Mutations at the interface between a minibinder and a bacterial sulfotransferase

The target was a sulfotransferase family protein from Pseudomonadota, possibly a single domain of it. Its binding site spanned helices and loops and combined exposed hydrophobic side chains with charged ones.

Target sequence: MVISHRHRFLYFVVPKSASATLRESLSPSVDIGWPVSRYVQHQTVRQFLGDEHAGRFDDYFKFTFVRNPYDRLYSGYLQDRFAAENFPRWKVAKQPVFDAIGDDFARYFHEHVAHADIRSDWRWICFCPMTEFACRDGEPTMDFVGRAEHLVEDMTRLGERLGITLDKAPDKNVRTGLCTTQPKYLDRYDRATVALVNRLYREDFTLFGYEMFDPADFPARVEPLVAEAS

Starting 76-residue minibinder: MLYQTKKGNVFNLTSDEQEELYNMIKKLGGDPFDTLKEFLYKIMPDKSSEELIEDIIEDEFVMENIFFDLGDKYGL

Backbone model:
Amino acid sequence: MVISHRHRFLYFVVPKSASATLRESLSPSVDIGWPVSRYVQHQTVRQFLGDEHAGRFDDYFKFTFVRNPYDRLYSGYLQDRFAAENFPRWKVAKQPVFDAIGDDFARYFHEHVAHADIRSDWRWICFCPMTEFACRDGEPTMDFVGRAEHLVEDMTRLGERLGITLDKAPDKNVRTGLCTTQPKYLDRYDRATVALVNRLYREDFTLFGYEMFDPADFPARVEPLVAEAS
Amino acid sequence: MLYQTKKGNVFNLTSDEQEELYNMIKKLGGDPFDTLKEFLYKIMPDKSSEELIEDIIEDEFVMENIFFDLGDKYGL
């Protein structure tokens, strides 16, 4: 999580929520020192409120950003593959999985994510429900919730609430796209995977106002990607 | 991007430094931790930085956070 004593805010960082851009804009406002070093990057509300010093921040402005749950979960899959290739601890944890299934998001989700402790196991942090970063026991705790899909607009609104200017990312890629096709991440979802995500992450859709798709609108099977030869 | 170690030490990777690090990892194909260590010595040019670099490299959470952010930024 990110803390500012100067601007009196807490930012609970949802994994795979476009947080890098926002954290970069917040860097001038971030404080260092006690007790900032006690908290991890992706600190849940439950973990934070379990800390003996959490009460010192009761009057701080609390916010998070969220992302379409289907988009975020596929991005989490890609992150886990990247981490298995690049991080020794993650390689030990994940390489046997990817050796067995190859590049198959549906199998990864059904055979591993669905059976994991997605709320408490560090190996599954990308699959932790977004509600864990915004709620305590189903009760909303955030003063502001932004969306990754409206990042520039919601950063402006956040800046107004905090009394700071948040610089917009330069428009490197003007996306005036008139594309009416479905988002590319949905190409990796089959009927069974949509149904399972809707069940496991129901509150992420309902609390943050994201549409749950009908599994019947998806193909029965999506072919796995072929693993690249080294 | 600002990072803080468990000891409370702070350092910054600029957007350009993050891109350079990512390109070094992709190009070299070796152990990413050795690549990050080499990179930190490259961008932290004075001897007073040796203790900071050692603290960063020995802090597995900071190391993972740096690589997590690369994954977040560069199309993962």

All structures and binding effects described here were predicted by computation, and none was measured. The binder's fourth helix supplied most of the starting interface, including salt bridges from its Glu64, Asp69 and Asp72 to target Arg89, Arg23 and Lys16, respectively. Each mutant was made from the best binder so far, termed the parent sequence.

The first mutant combined Gln18 to Arg with Phe68 to Leu. Gln18, in the binder's first helix, had grazed target Glu24, while Phe68, in the fourth, had packed against target Pro15, Lys16, His42, Gln79 and Cys126. The result was predicted to be a looser binder than the parent sequence. It could not be placed reliably on the target, so contacts offered no explanation, and neither mutation could be blamed alone.

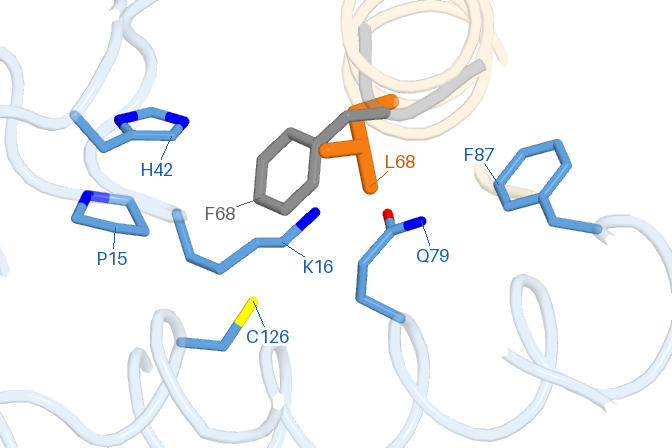
Phe68 to Leu, with the old side chain in gray, the new one in orange, and target residues including Lys16, His42 and Gln79 in blue. Dashes in these pictures mark polar contacts in a single prediction; the text counts only contacts that most of the models share.

Three adjacent fourth-helix residues were changed next: Phe67 to Trp, Phe68 to Tyr and Asp69 to Glu. On either side of Phe68, Phe67 had rested on target Phe87, and Asp69 had bonded to target Arg23 and Gln41. Modelled binding fell far below that of the parent sequence. No dependable bound structure emerged, although enlarging three neighboring interface residues at once may have crowded the helix.

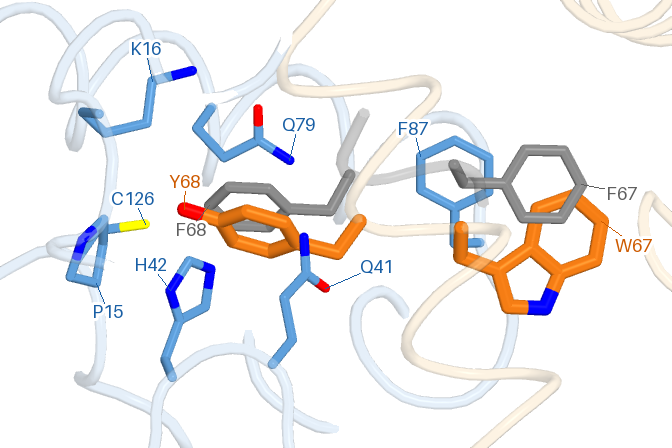
Phe68 to Tyr and Phe67 to Trp, with target residues including Gln41, Gln79 and Phe87.

Phe61 to Glu was paired with Gly71 to Phe in the same helix. Both original residues had made only marginal contact, Phe61 with target Arg89 and Gly71 with target Lys16, Gln79 and Phe82. The computed advantage went to the mutant by a wide margin, and it became the parent sequence. Glu61 remained marginal, but Phe71 packed against target Leu78, Gln79 and Phe82. Binder Phe68 exchanged target His42 and Cys126 for Ala83 and Phe87, binder Glu64 also reached Phe87, and binder Asp69 lost its hydrogen bond to target Gln41. Covering a hydrophobic patch with a ring where glycine offered no side chain plausibly helped, though the two mutations were not separated.

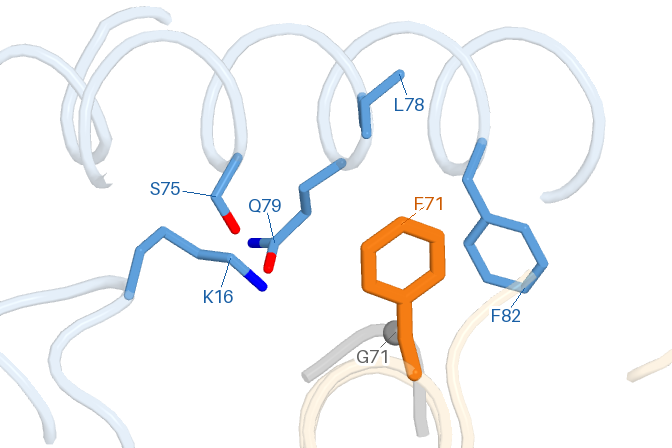
Gly71 to Phe, with target residues including Leu78, Gln79 and Phe82.

The next mutant carried Ile25 to Val, Met63 to Lys and Phe68 to Leu. Ile25 in the first helix and Met63 in the fourth had no stable target contact, while Phe68 now lay against target Gln79, Ala83 and Phe87. This mutant was expected to bind more tightly than the parent sequence, and all three mutations were kept. Only Leu68 engaged the target, at Gln79, Phe82 and Phe87. The same leucine had appeared in the weaker first mutant, so either its surroundings now suited it better or the accompanying mutations made the difference.

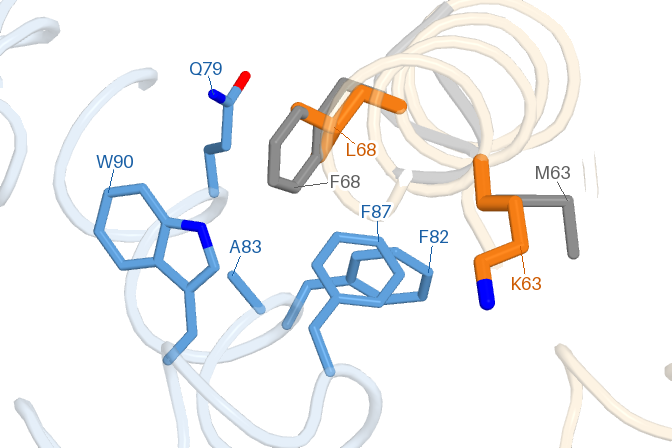
Phe68 to Leu and Met63 to Lys, with target Gln79, Phe82, Ala83, Phe87 and Trp90.

Phe33 to Leu was combined with Glu60 to Lys. Phe33, in the second helix, had packed against target Phe87 and Pro88, and Glu60, in the fourth, had brushed target Pro88 and Arg89. The prediction was for a much looser binder than the parent sequence. Neither new residue held a contact, and binder Gln4 and Val10 both lost target Ile32. Leucine may have been too short to reach the target loop, and lysine may have been repelled by target Arg89.

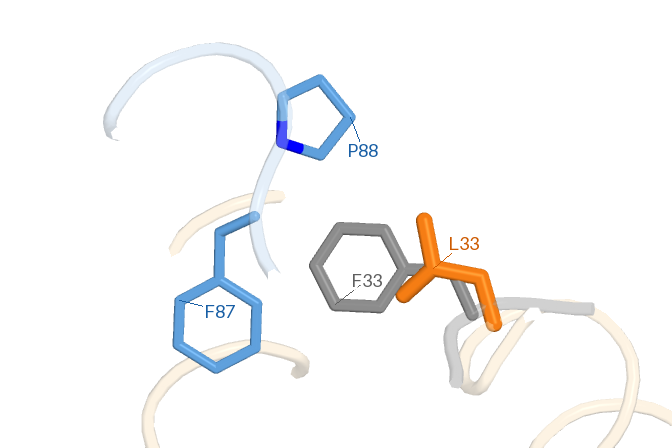
Phe33 to Leu, with target Phe87 and Pro88.

Gly75 to Gln altered a residue in the binder's terminal loop that had no persistent target contact. Modelled binding moved neither up nor down appreciably, and the parent sequence was retained. The glutamine likewise found no lasting partner, which probably explained the lack of effect.

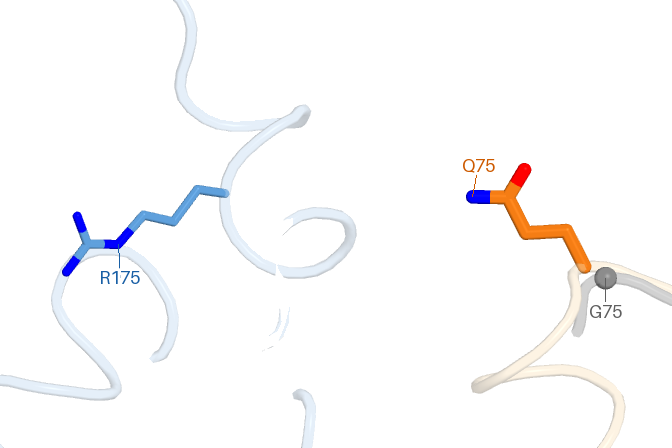
Gly75 to Gln, with target Arg175.

Leu68 to Trp and Lys73 to Gln were made together in the fourth helix. Leu68 had contacted target Gln79, Phe82 and Phe87, and Lys73 had formed a salt bridge with target Glu24. The predicted advantage lay with the parent sequence. Trp68 kept the leucine's partners and added target Ala83, while Gln73 gave up the salt bridge and rested on target Ala20. Binder Tyr74 gained target Lys172, and binder Gln4 lost target Ile32. The missing charge pair, the bulk of tryptophan or both could have outweighed the added packing.

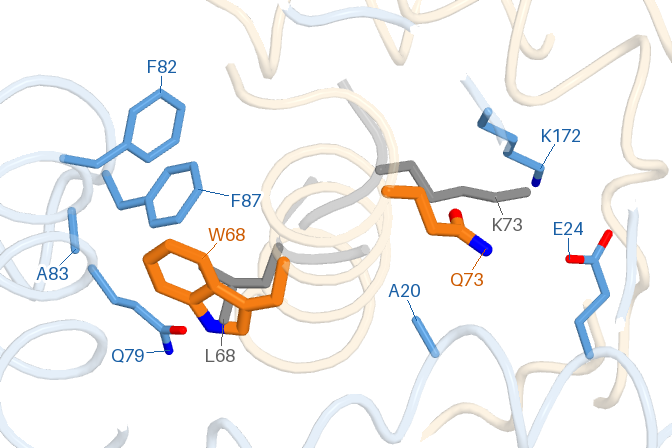
Leu68 to Trp and Lys73 to Gln, with target residues including Ala20, Glu24, Phe82 and Phe87.

Another mutant joined Met1 to Glu with Lys73 to Asp. Met1, on the first strand, had lain across target Ala20, Arg23 and Glu24, the last also being the partner of binder Lys73. The mutant was expected to bind far more weakly than the parent sequence. Glu1 formed a salt bridge with target Arg23, Asp73 touched target Lys172, and binder Asp72 gained a backbone hydrogen bond to target Asn173, while binder Gln4 again lost target Ile32. These gains apparently could not offset losing the methionine packing and the lysine salt bridge, and target Glu24 may have repelled the added acids.

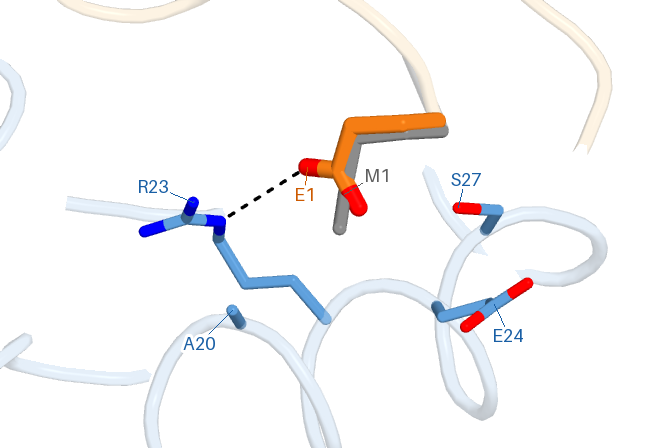
Met1 to Glu, with target Ala20, Arg23, Glu24 and Ser27.

Asn65 to Gln lengthened a fourth-helix residue that had hydrogen bonded to target Gln41. The resulting binder was predicted to be about as tight as the parent sequence and was not kept. Gln65 preserved the bond and added packing against target Arg23 and Gln41, suggesting that either amide could serve.

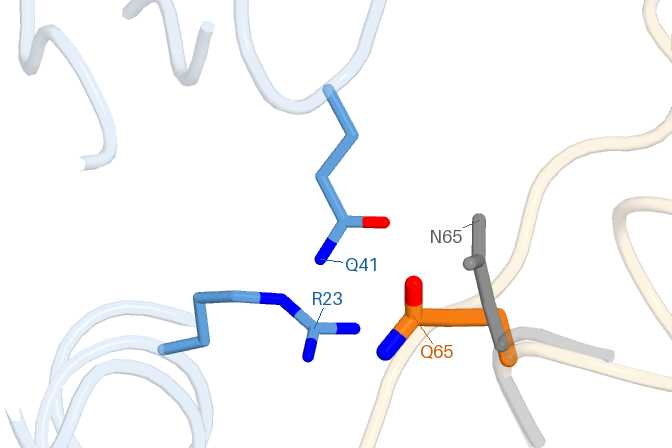
Asn65 to Gln, with target Arg23 and Gln41.

Lys73 to Arg changed the binder's salt-bridge partner for target Glu24. Computed binding stayed about level, and the parent sequence stood. Arginine formed the same bridge, consistent with positive charge mattering more here than side-chain shape.

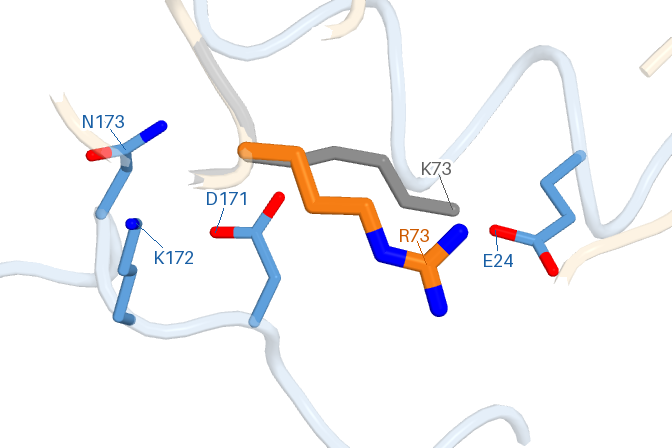
Lys73 to Arg, with target Glu24, Asp171, Lys172 and Asn173.

Gln4 to Asn was paired with Leu76 to Tyr. Gln4, on the first strand, had touched target Ile32 and Val36, and the terminal Leu76 had touched target Phe82. The predicted comparison was essentially a tie, leaving the parent sequence in place. Asn4 held no steady contact, and Tyr76 shifted to target Leu78. Both positions seemed tolerant, although opposing effects could have cancelled.

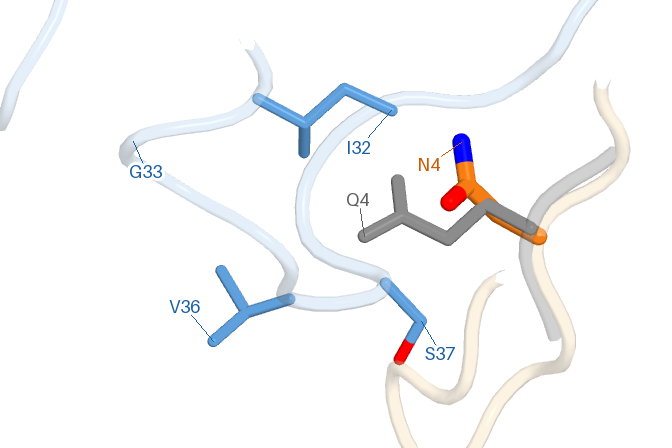
Gln4 to Asn, with target Ile32, Gly33, Val36 and Ser37.

Pro32 to Leu replaced a second-helix residue that had packed against target Asn86. This mutant was expected to bind more tightly than the parent sequence and took its place. Leu32 retained that contact and also reached target Phe82. As the only mutation, it accounted for the gain, probably by extending hydrophobic cover over a ring already contacted by binder Leu68, Phe71 and Leu76.

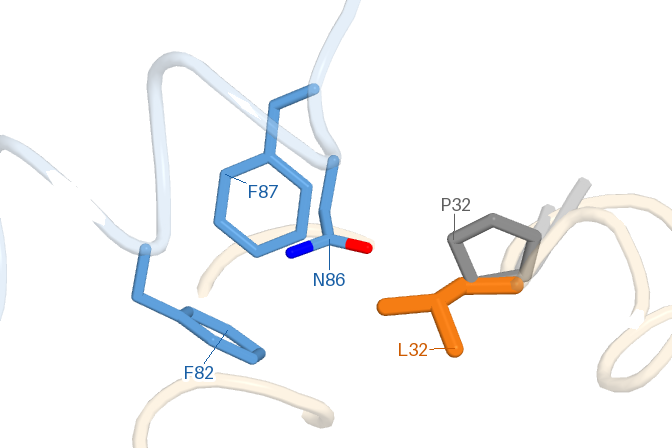
Pro32 to Leu, with target Phe82, Asn86 and Phe87.

Glu61 to Asp shortened a side chain that had only skimmed target Arg89. Modelled binding showed little movement, and the parent sequence kept its glutamate. Asp61 did form a salt bridge with that arginine, but such a pair may repay little more than the cost of displacing water.

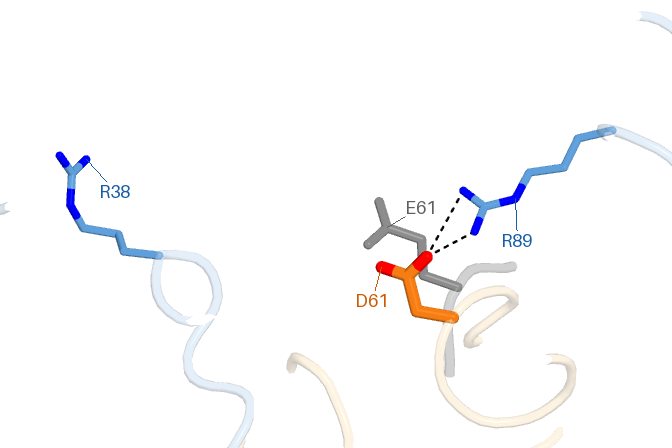
Glu61 to Asp, with target Arg38 and Arg89.

Tyr3 to Phe was combined with Phe71 to Tyr. Tyr3, on the first strand, had lightly touched target Arg23, and Phe71 had covered target Leu78, Gln79 and Phe82. Neither binder held a clear computed advantage, so the parent sequence remained. Phe3 made no stable contact, while Tyr71 kept target Gln79 and Phe82 but not Leu78. Either aromatic ring appeared acceptable at position 71.

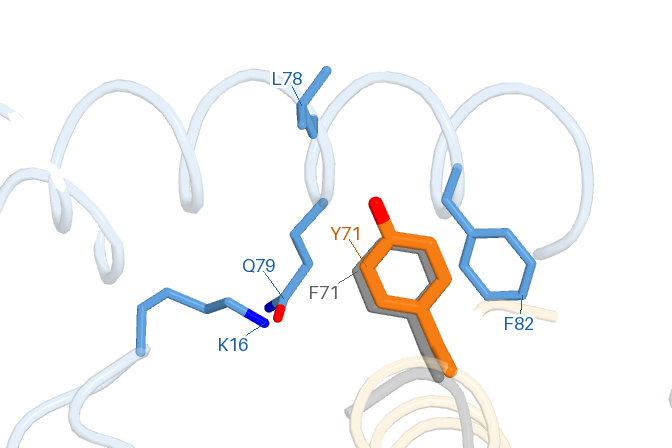
Phe71 to Tyr, with target Lys16, Leu78, Gln79 and Phe82.

Val10 to Phe, Glu61 to Asn and Phe67 to Leu were introduced together. Val10, on the second strand, had packed against target Ile32, Glu61 had grazed target Arg89, and Phe67 had rested on target Phe87. The mutant was expected to bind about as tightly as the parent sequence and was not adopted. Phe10 and Leu67 kept the same partners, Asn61 hydrogen bonded to target Arg89, and binder Leu2 lost target Ser27. Hydrophobic character seemed to matter more than exact size at positions 10 and 67.

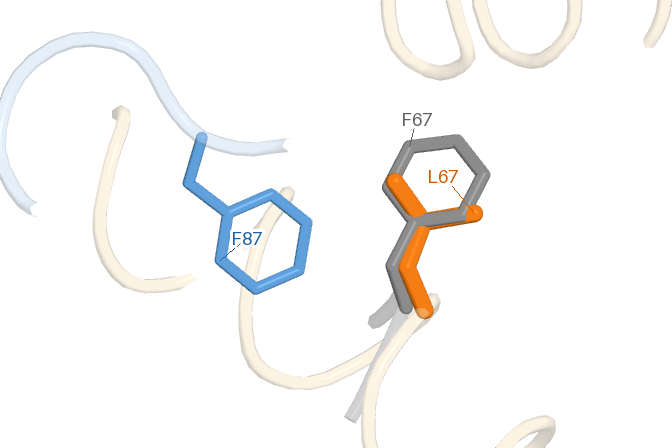
Phe67 to Leu, with target Phe87.

The best design carried Ile25 to Val, Pro32 to Leu, Phe61 to Glu, Met63 to Lys, Phe68 to Leu and Gly71 to Phe. Its interface was modelled with confidence, and its predicted binding was far stronger than that of the starting design.

Final sequence: MLYQTKKGNVFNLTSDEQEELYNMVKKLGGDLFDTLKEFLYKIMPDKSSEELIEDIIEDEEVKENIFLDLFDKYGL

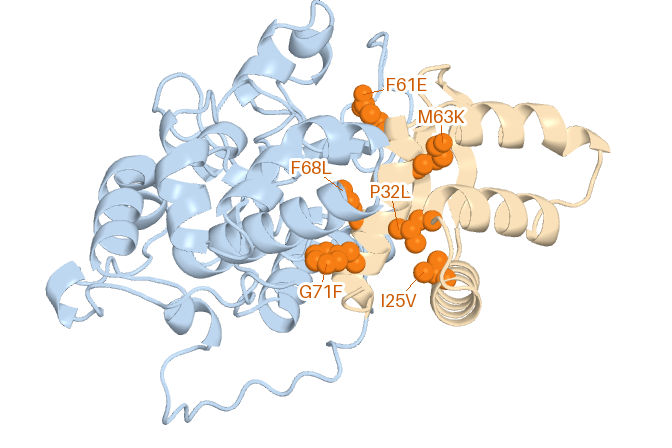
The final complex, with the target in pale blue, the binder in pale orange and side chains that differ from the start as orange spheres.

Overall, the predictions favored hydrophobic cover of target Leu78, Phe82, Phe87 and Pro88. On the binder, this meant an aromatic ring at 71, leucine at 32 and 68, phenylalanine at 33, and leucine or an aromatic residue at 67 and 76. Binder Met1 and a hydrophobic residue at 10 added packing near target Ala20 and Ile32. The favored polar arrangement placed binder acids at 64, 69 and 72 against target Arg89, Arg23 and Lys16, though these were never varied singly, with an amide at 65 against target Gln41 and lysine or arginine at 73 against target Glu24. Extra polar bonds from binder position 61 brought no predicted gain. On the evidence of combined mutations, the changes to avoid were enlarging positions 67 to 69 together, shrinking Phe33 while making position 60 positive, and removing the positive charge at 73 alongside tryptophan at 68 or an acid at 1.